User: The target is a type II toxin-antitoxin system RelE/ParE family toxin from Flavobacterium.

Target sequence: MKKKGYTLEIKEEARLDIFESYYYYSELNKDLGIRFLKYIESTITDITVNPEHYQIKRSPYREAIVSKFPFVVVYQFTGNAIIVFSVFNTWRNPSKKPL

Starting nanobody, numbered sequentially along the chain: QVQLQESGGGLVQAGGSLRLSCAVSGSKFRFDLMDWYRQAPGKQRELVASLILERRILYADSVKGRFTITRDNAKNTVYLQMNSLKPEDTAVYYCHAFNLLGLFSGGDSEYWGQGTQVTVSS

Here is the predicted structure of the unmutated complex.
Amino acid sequence: MKKKGYTLEIKEEARLDIFESYYYYSELNKDLGIRFLKYIESTITDITVNPEHYQIKRSPYREAIVSKFPFVVVYQFTGNAIIVFSVFNTWRNPSKKPL
Amino acid sequence: QVQLQESGGGLVQAGGSLRLSCAVSGSKFRFDLMDWYRQAPGKQRELVASLILERRILYADSVKGRFTITRDNAKNTVYLQMNSLKPEDTAVYYCHAFNLLGLFSGGDSEYWGQGTQVTVSS
């Protein structure tokens, strides 16, 4: 059964998170940066397919785990909209997590 | 419709310089990545330089200190200044643009130019 398409917004802060992390990994190894970005794309795709699959961690925000990398995608699903607020490195201090 | 057009390639002697240009047309927003790739005969395409969010720059180790990527926002053009060229730099050079949201808006997330040949003679 097909799911209804949703709107997707990626907040500027989340965009910065993604591409600063891409820069970090790419400086270590160019292929690692590319892999990171592919797993980010895959995680966001999974969210758009089933936005209620991932747990609400701090209401109303959900966290989707990024495979193979120590990151979570912090998002909200309300109505027909998916809003990605941040992409947080889980090896950093949790008190630095926005929202 | 987004189009990328490279120019500035050609034949140059080792130690010489070239400046490649990539003109971007049809874009209504900035790209997350603007990159140069290259592919020599019989080799895989490799990243040469990346301009990330118009603020971070990456270079392949083999070109650091010799190549410089820049952007002219008024002309919507990205440049690759290539100095101290070596025969090993001989390749087709490709401009590449990437936008994460393009993947989810029903369009493409990445765009490629047709390439421009750079040949460095010894």

All structures and outcomes here are computed, and none has been confirmed by experiment.

What does R56G do in the nanobody's CDR2?

Advisor: The modelled interface deteriorates sharply. Binder R56 forms a salt bridge with target E20 and lies against target Y23. Glycine has no side chain to do either job, which probably explains the loss. Binder L101 also slips off target I10.

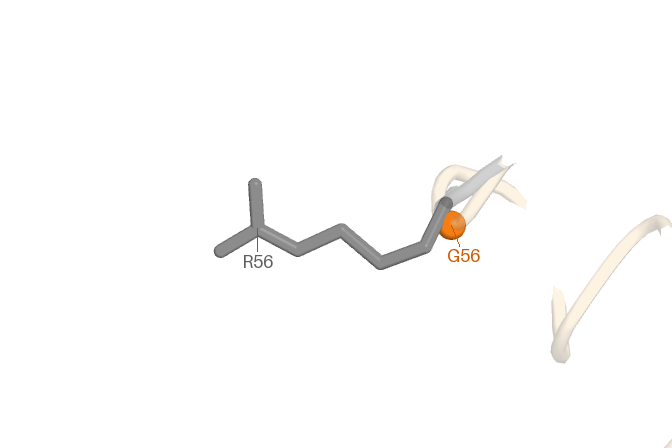
R56G with the old binder laid onto the new pose and no target residue near enough to draw; close-ups show old side chains in gray, new ones in orange and target residues in blue. These views use one predicted model apiece and draw its polar contacts as dashes; the text counts only contacts that most of the models share.

User: What about D32L in CDR1 with F98R in CDR3?

Advisor: This design comes out far behind in the prediction. Originally, binder D32 pairs with target R15 and touches F19, while binder F98 rests on target F19 and L37. Afterwards the nanobody cannot be placed reliably. Removing a salt bridge and putting a charge on a hydrophobic patch could each contribute.

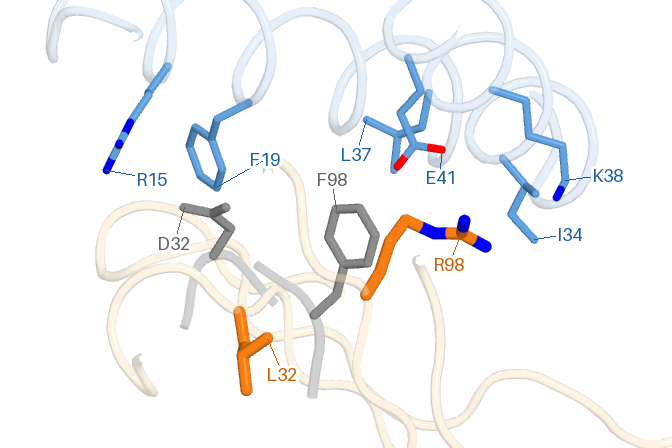
D32L and F98R with target R15, F19, I34, L37, K38 and E41.

User: How do L33I, L58K and F98Y fare, one in each CDR?

Advisor: The modelled interface improves, making this the best design so far. Binder I33 keeps the leucine's contacts with target F19 and Y22. Binder K58 stays on target Y23 but trades E27 for E20. Binder Y98 retains target F19 and L37 and adds a hydrogen bond to E41, while the framework gains contacts with target S26 and K30. Tyrosine's hydroxyl is a plausible source of the gain, though no single change can be credited.

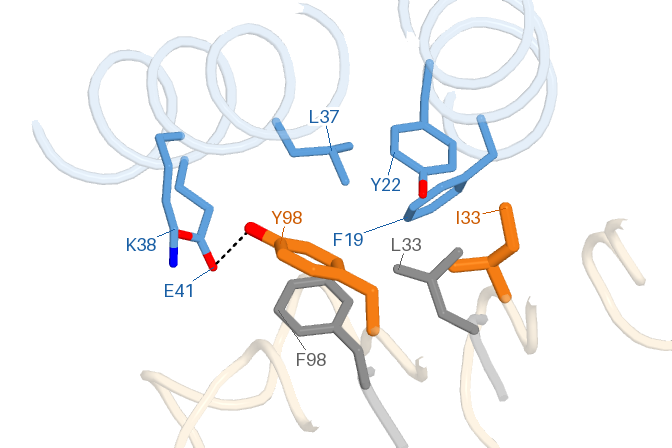
F98Y and L33I with target F19, Y22, L37, K38 and E41.

User: With those carried forward, what does Y98R do?

Advisor: It is predicted to be very harmful. Binder Y98 covers target F19 and L37 and bonds to E41, whereas arginine leaves the complex without a dependable pose. Arginine could in principle pair with E41, but it seems a poor substitute for a ring on this hydrophobic surface.

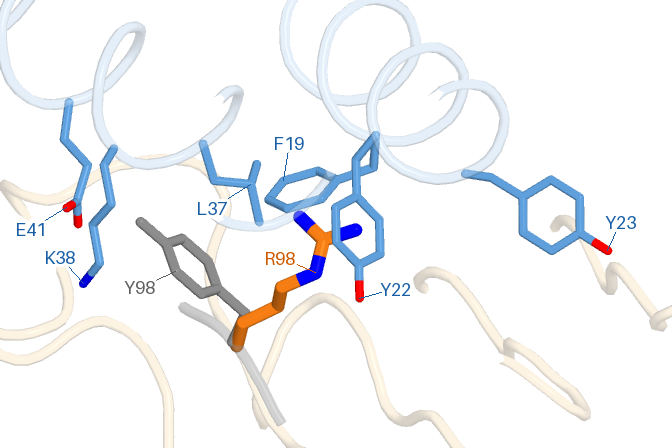
Y98R, laid onto the earlier design's pose, with target F19, Y22, Y23, L37, K38 and E41.

User: And F104Y in CDR3?

Advisor: It comes out ahead in the prediction and joins the best design so far. Binder F104 lies against target L8, I44 and T48, but tyrosine leaves that patch and only grazes R15. Binder L100 gains target I18, and binder L101 swaps target I10 for E41, including a backbone hydrogen bond. The rearranged loop may compensate, since the tyrosine's own contacts do not explain the gain.

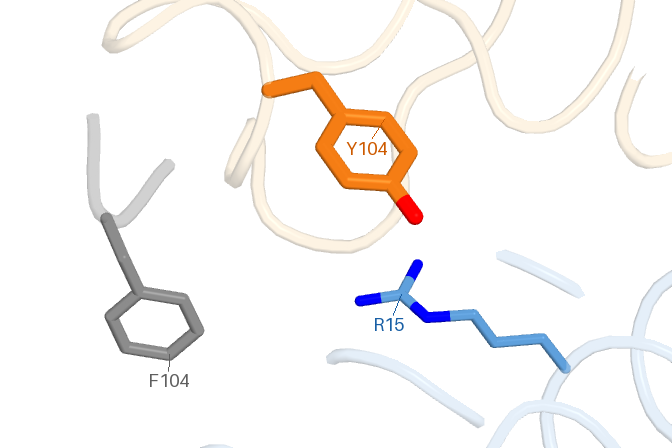
F104Y beside target R15, with the old binder laid onto the new pose.

User: What happens with D32F, I52L and Y98M?

Advisor: The modelled interface deteriorates badly. Binder F32 loses the aspartate's hold on target R15 and F19. Binder M98 keeps only target L37, giving up F19 and the hydrogen bond to E41. In CDR2, L52 extends from target F19 to R15 and L16, but the framework loses contacts with target Y22, S26 and K30. The missing polar interactions are plausible causes.

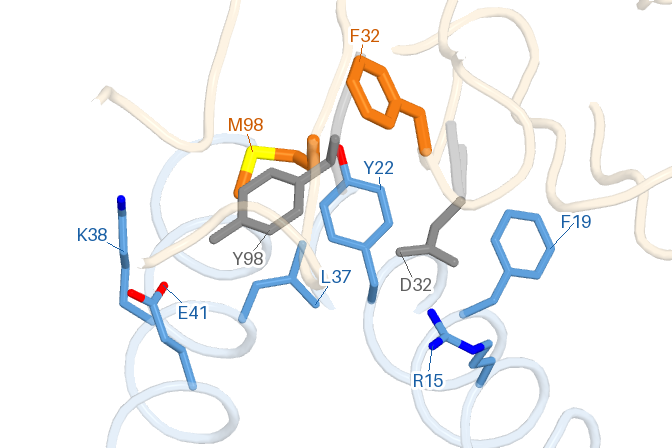
Y98M and D32F with target R15, F19, Y22, L37, K38 and E41.

User: How about K58L with Y104F?

Advisor: The pair is predicted to be helpful and gives the new best design so far. The pose shifts, and binder position 58 moves from target E20 and Y23 to Y23, S26 and E27. Binder position 104 leaves the edge of target R15 for L8, I44, T45 and T48. Binder I52 gains target Y22 and Y23, although framework hydrogen bonds to Y22 and S26 disappear.

This design differs from the earlier L33I, L58K, F98Y design only at position 58, so leucine appears preferable to lysine there when F104 is present.

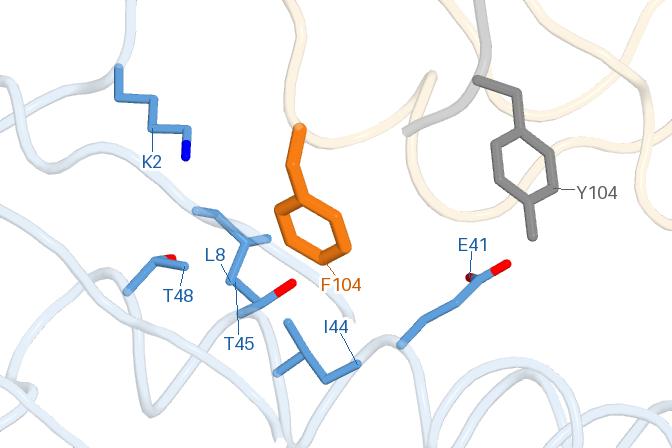
Y104F with target K2, L8, E41, I44, T45 and T48, the old binder laid onto the new pose.

User: From there, what do R55F, Y98N and L103I do?

Advisor: They come out far behind in the prediction. In CDR2, R55 has a salt bridge to target E20, which phenylalanine merely brushes. Binder N98 just reaches target L37, losing F19 and E41. In CDR3, I103 touches target E41 as leucine does. The lost charge pair and ring are the likelier culprits.

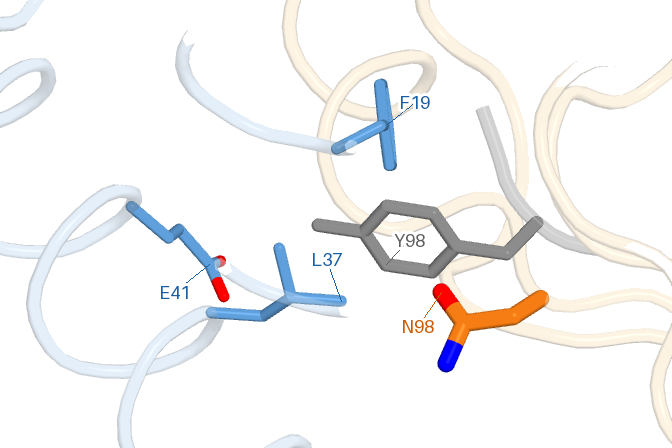
Y98N with target F19, L37 and E41.

User: What about D32I, R55K and L100Y?

Advisor: Together they are predicted to be strongly harmful. Binder I32 keeps target F19 but cannot form a salt bridge with R15, and binder K55 lets go of target E20. In CDR3, Y100 stays on target F19 but exchanges I10 for I18 and L37. Binder L53 also loses target R15, L16 and E20, so new contacts around CDR3 apparently fail to offset a loosened CDR1 and CDR2.

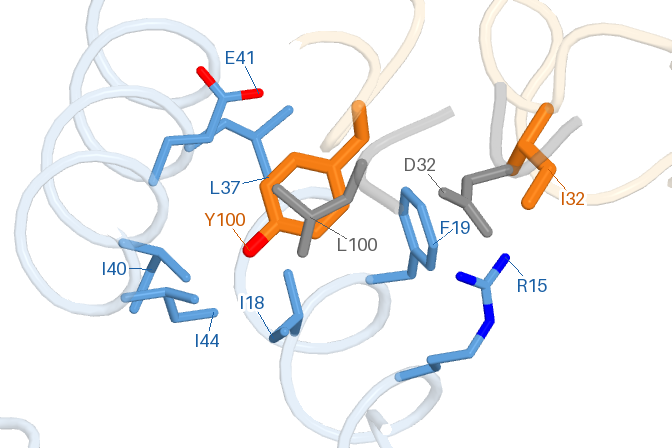
L100Y and D32I with target R15, I18, F19, L37, I40, E41 and I44.

User: How do F31Y, Y98W and L101V compare?

Advisor: The modelled interface deteriorates greatly. In CDR1, position 31 skims target R15 with either ring. Binder W98 still meets target F19, L37 and E41 but lacks the hydrogen bond. The shorter binder V101 hardly reaches target I10, which leucine contacts fully, and binder F104 loses target T48. Small losses may add up, and an aromatic ring at 98 does not by itself secure the interface.

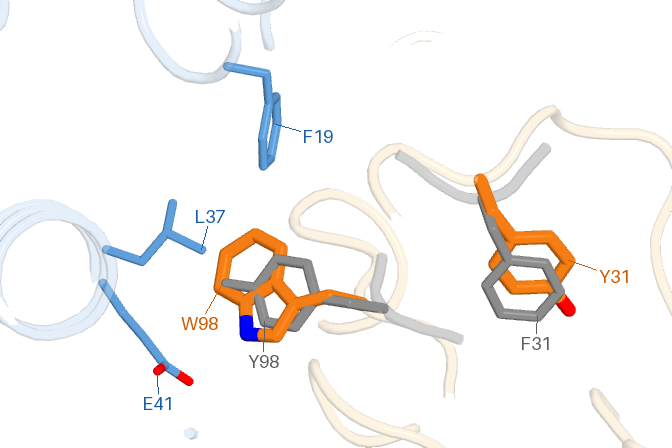
Y98W and F31Y with target F19, L37 and E41.

User: And L100D with F104Y?

Advisor: The prediction puts this design far behind. Binder L100 rests on target I10 and F19, and binder F104 on target L8, I44, T45 and T48. Neither replacement keeps a lasting contact. Aspartate is a poor chemical match for that hydrophobic surface. Since F104Y helps in an earlier design, L100D is the more natural suspect, but the tyrosine may behave differently alongside binder L58.

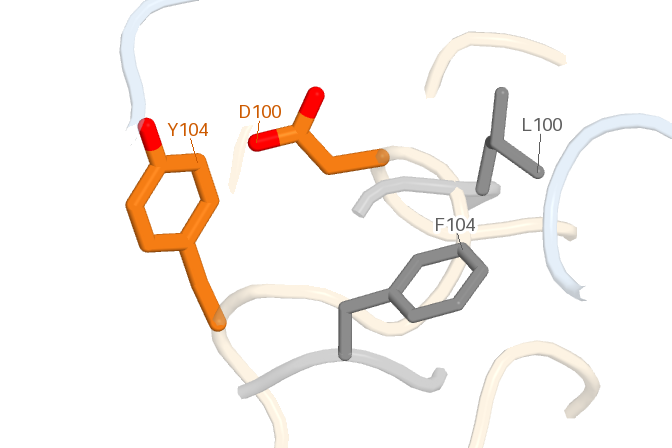
F104Y and L100D with the old binder laid onto the new pose and no target residue near enough to draw.

User: What do I52L and F104L do?

Advisor: They are predicted to do substantial harm. Binder L52 keeps the isoleucine's partners, target F19, Y22 and Y23, though neighbouring binder L53 loses target R15 and E20. Binder L104 holds only target L8, dropping I44, T45 and T48. Leucine may be too small to span that patch, but either change could be responsible.

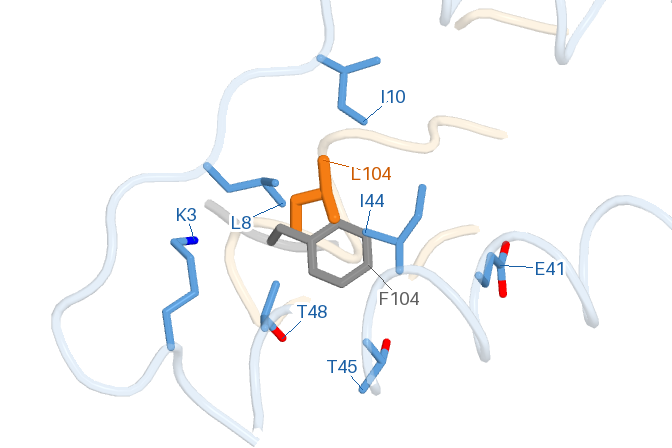
F104L with target K3, L8, I10, E41, I44, T45 and T48.

User: What about L53T in CDR2 with Y98R?

Advisor: The modelled interface deteriorates steeply. Binder L53 spans target R15, L16, F19 and E20, while the smaller threonine reaches only F19. Binder R98 gives up target F19 and E41 and only skims I34 and L37. Y98R is already very harmful alone, so the cost of L53T remains unknown.

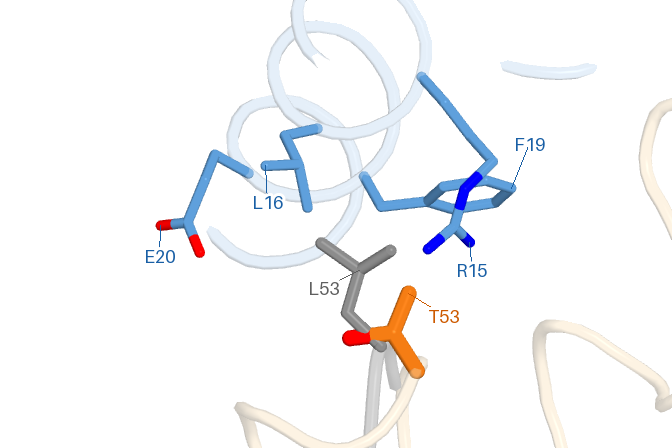
L53T with target R15, L16, F19 and E20.

User: How do F31Y, D32P and L53I fare?

Advisor: They trail by a wide margin in the prediction. Binder position 31 loses its faint touch on target R15, and binder P32 keeps target F19 without the salt bridge to R15. Binder I53 retains target F19 and E20 but loses R15 and L16. Every change withdraws from target R15, which suggests that it matters, though binder Y98 also comes off target F19.

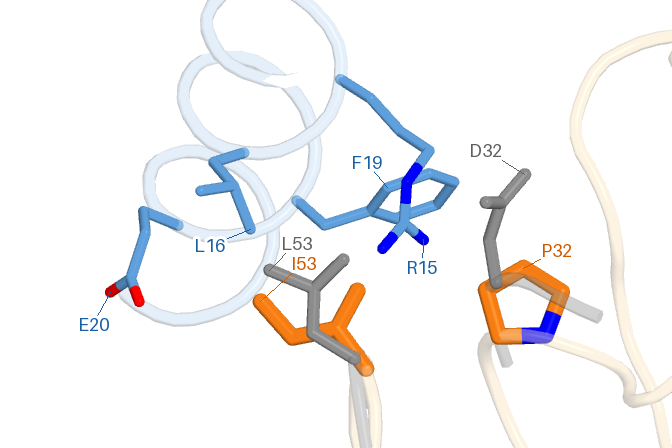
L53I and D32P with target R15, L16, F19 and E20.

User: And R55K with L101I?

Advisor: This pair is predicted to be harmless, coming out about level, and the best design so far stays as it is. Here binder K55 preserves the salt bridge to target E20, while binder I101 keeps target I10 and adds L8. Both changes conserve the chemistry, which probably explains the tolerance.

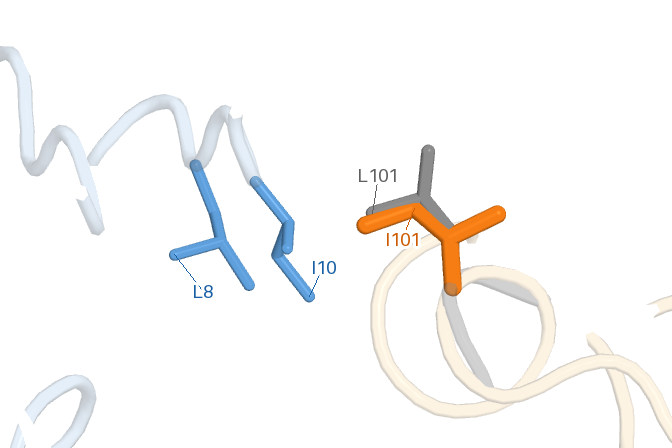
L101I with target L8 and I10.

User: What happens with I52F and R55V?

Advisor: The modelled interface deteriorates severely. Binder F52 keeps target Y22 and Y23 but loses F19, and binder V55 cannot replace the salt bridge to target E20. Nearby, binder L53 loses target R15 and binder R56 loses target Y23. Extra bulk, lost charge or both may unsettle CDR2.

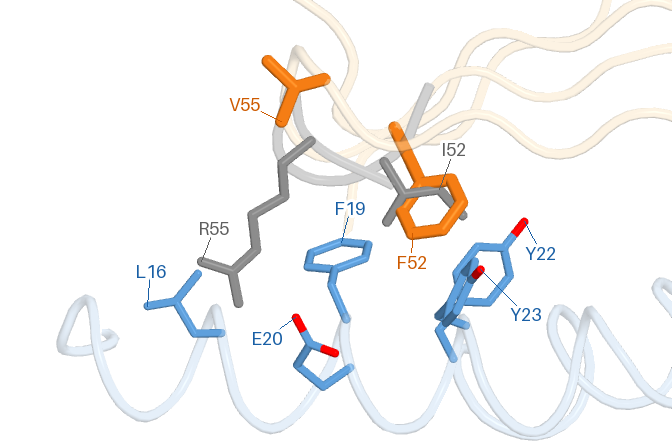
I52F and R55V with target L16, F19, E20, Y22 and Y23.

User: Which design is best overall?

Advisor: The one reached through K58L and Y104F. It differs from the start only by L33I and F98Y, yet comes out far ahead, with a confidently predicted interface.

Final sequence: QVQLQESGGGLVQAGGSLRLSCAVSGSKFRFDIMDWYRQAPGKQRELVASLILERRILYADSVKGRFTITRDNAKNTVYLQMNSLKPEDTAVYYCHAYNLLGLFSGGDSEYWGQGTQVTVSS

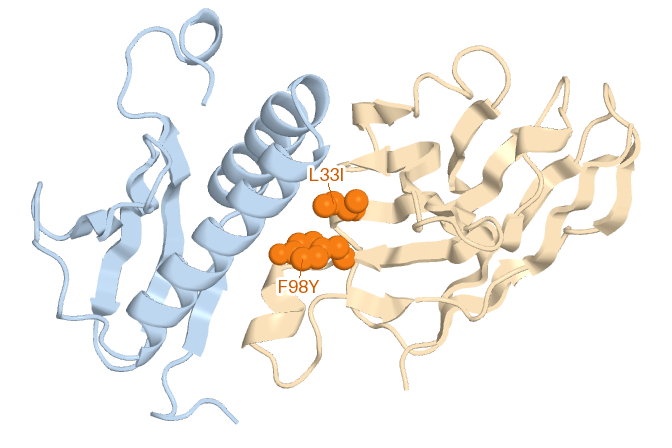
The final complex, with the target in pale blue, the binder in pale orange and side chains that differ from the start as orange spheres.

User: What does this target want from a binder?

Advisor: The predictions favor hydrophobic cover around target F19, from binder I33, I52, L53, Y98 and L100, with L58 alongside on target Y23. Tyrosine suits position 98, apparently because it combines that cover with a hydrogen bond to target E41. Leucine or isoleucine at binder 101 meets target I10, and binder F104 spans target L8, I44, T45 and T48, although tyrosine there is helpful in one setting.

Around this core, they favor matched charges: binder D32 for target R15, and binder R56 with a positive residue at 55 for target E20.

The clearest changes to avoid are glycine at binder 56 and arginine at 98, each predicted to be very harmful alone. Removing the charge at 32 or 55, adding one at 100, replacing I52 or L53, or shrinking 101 or 104 also looks unfavorable, but that evidence comes only from combined changes.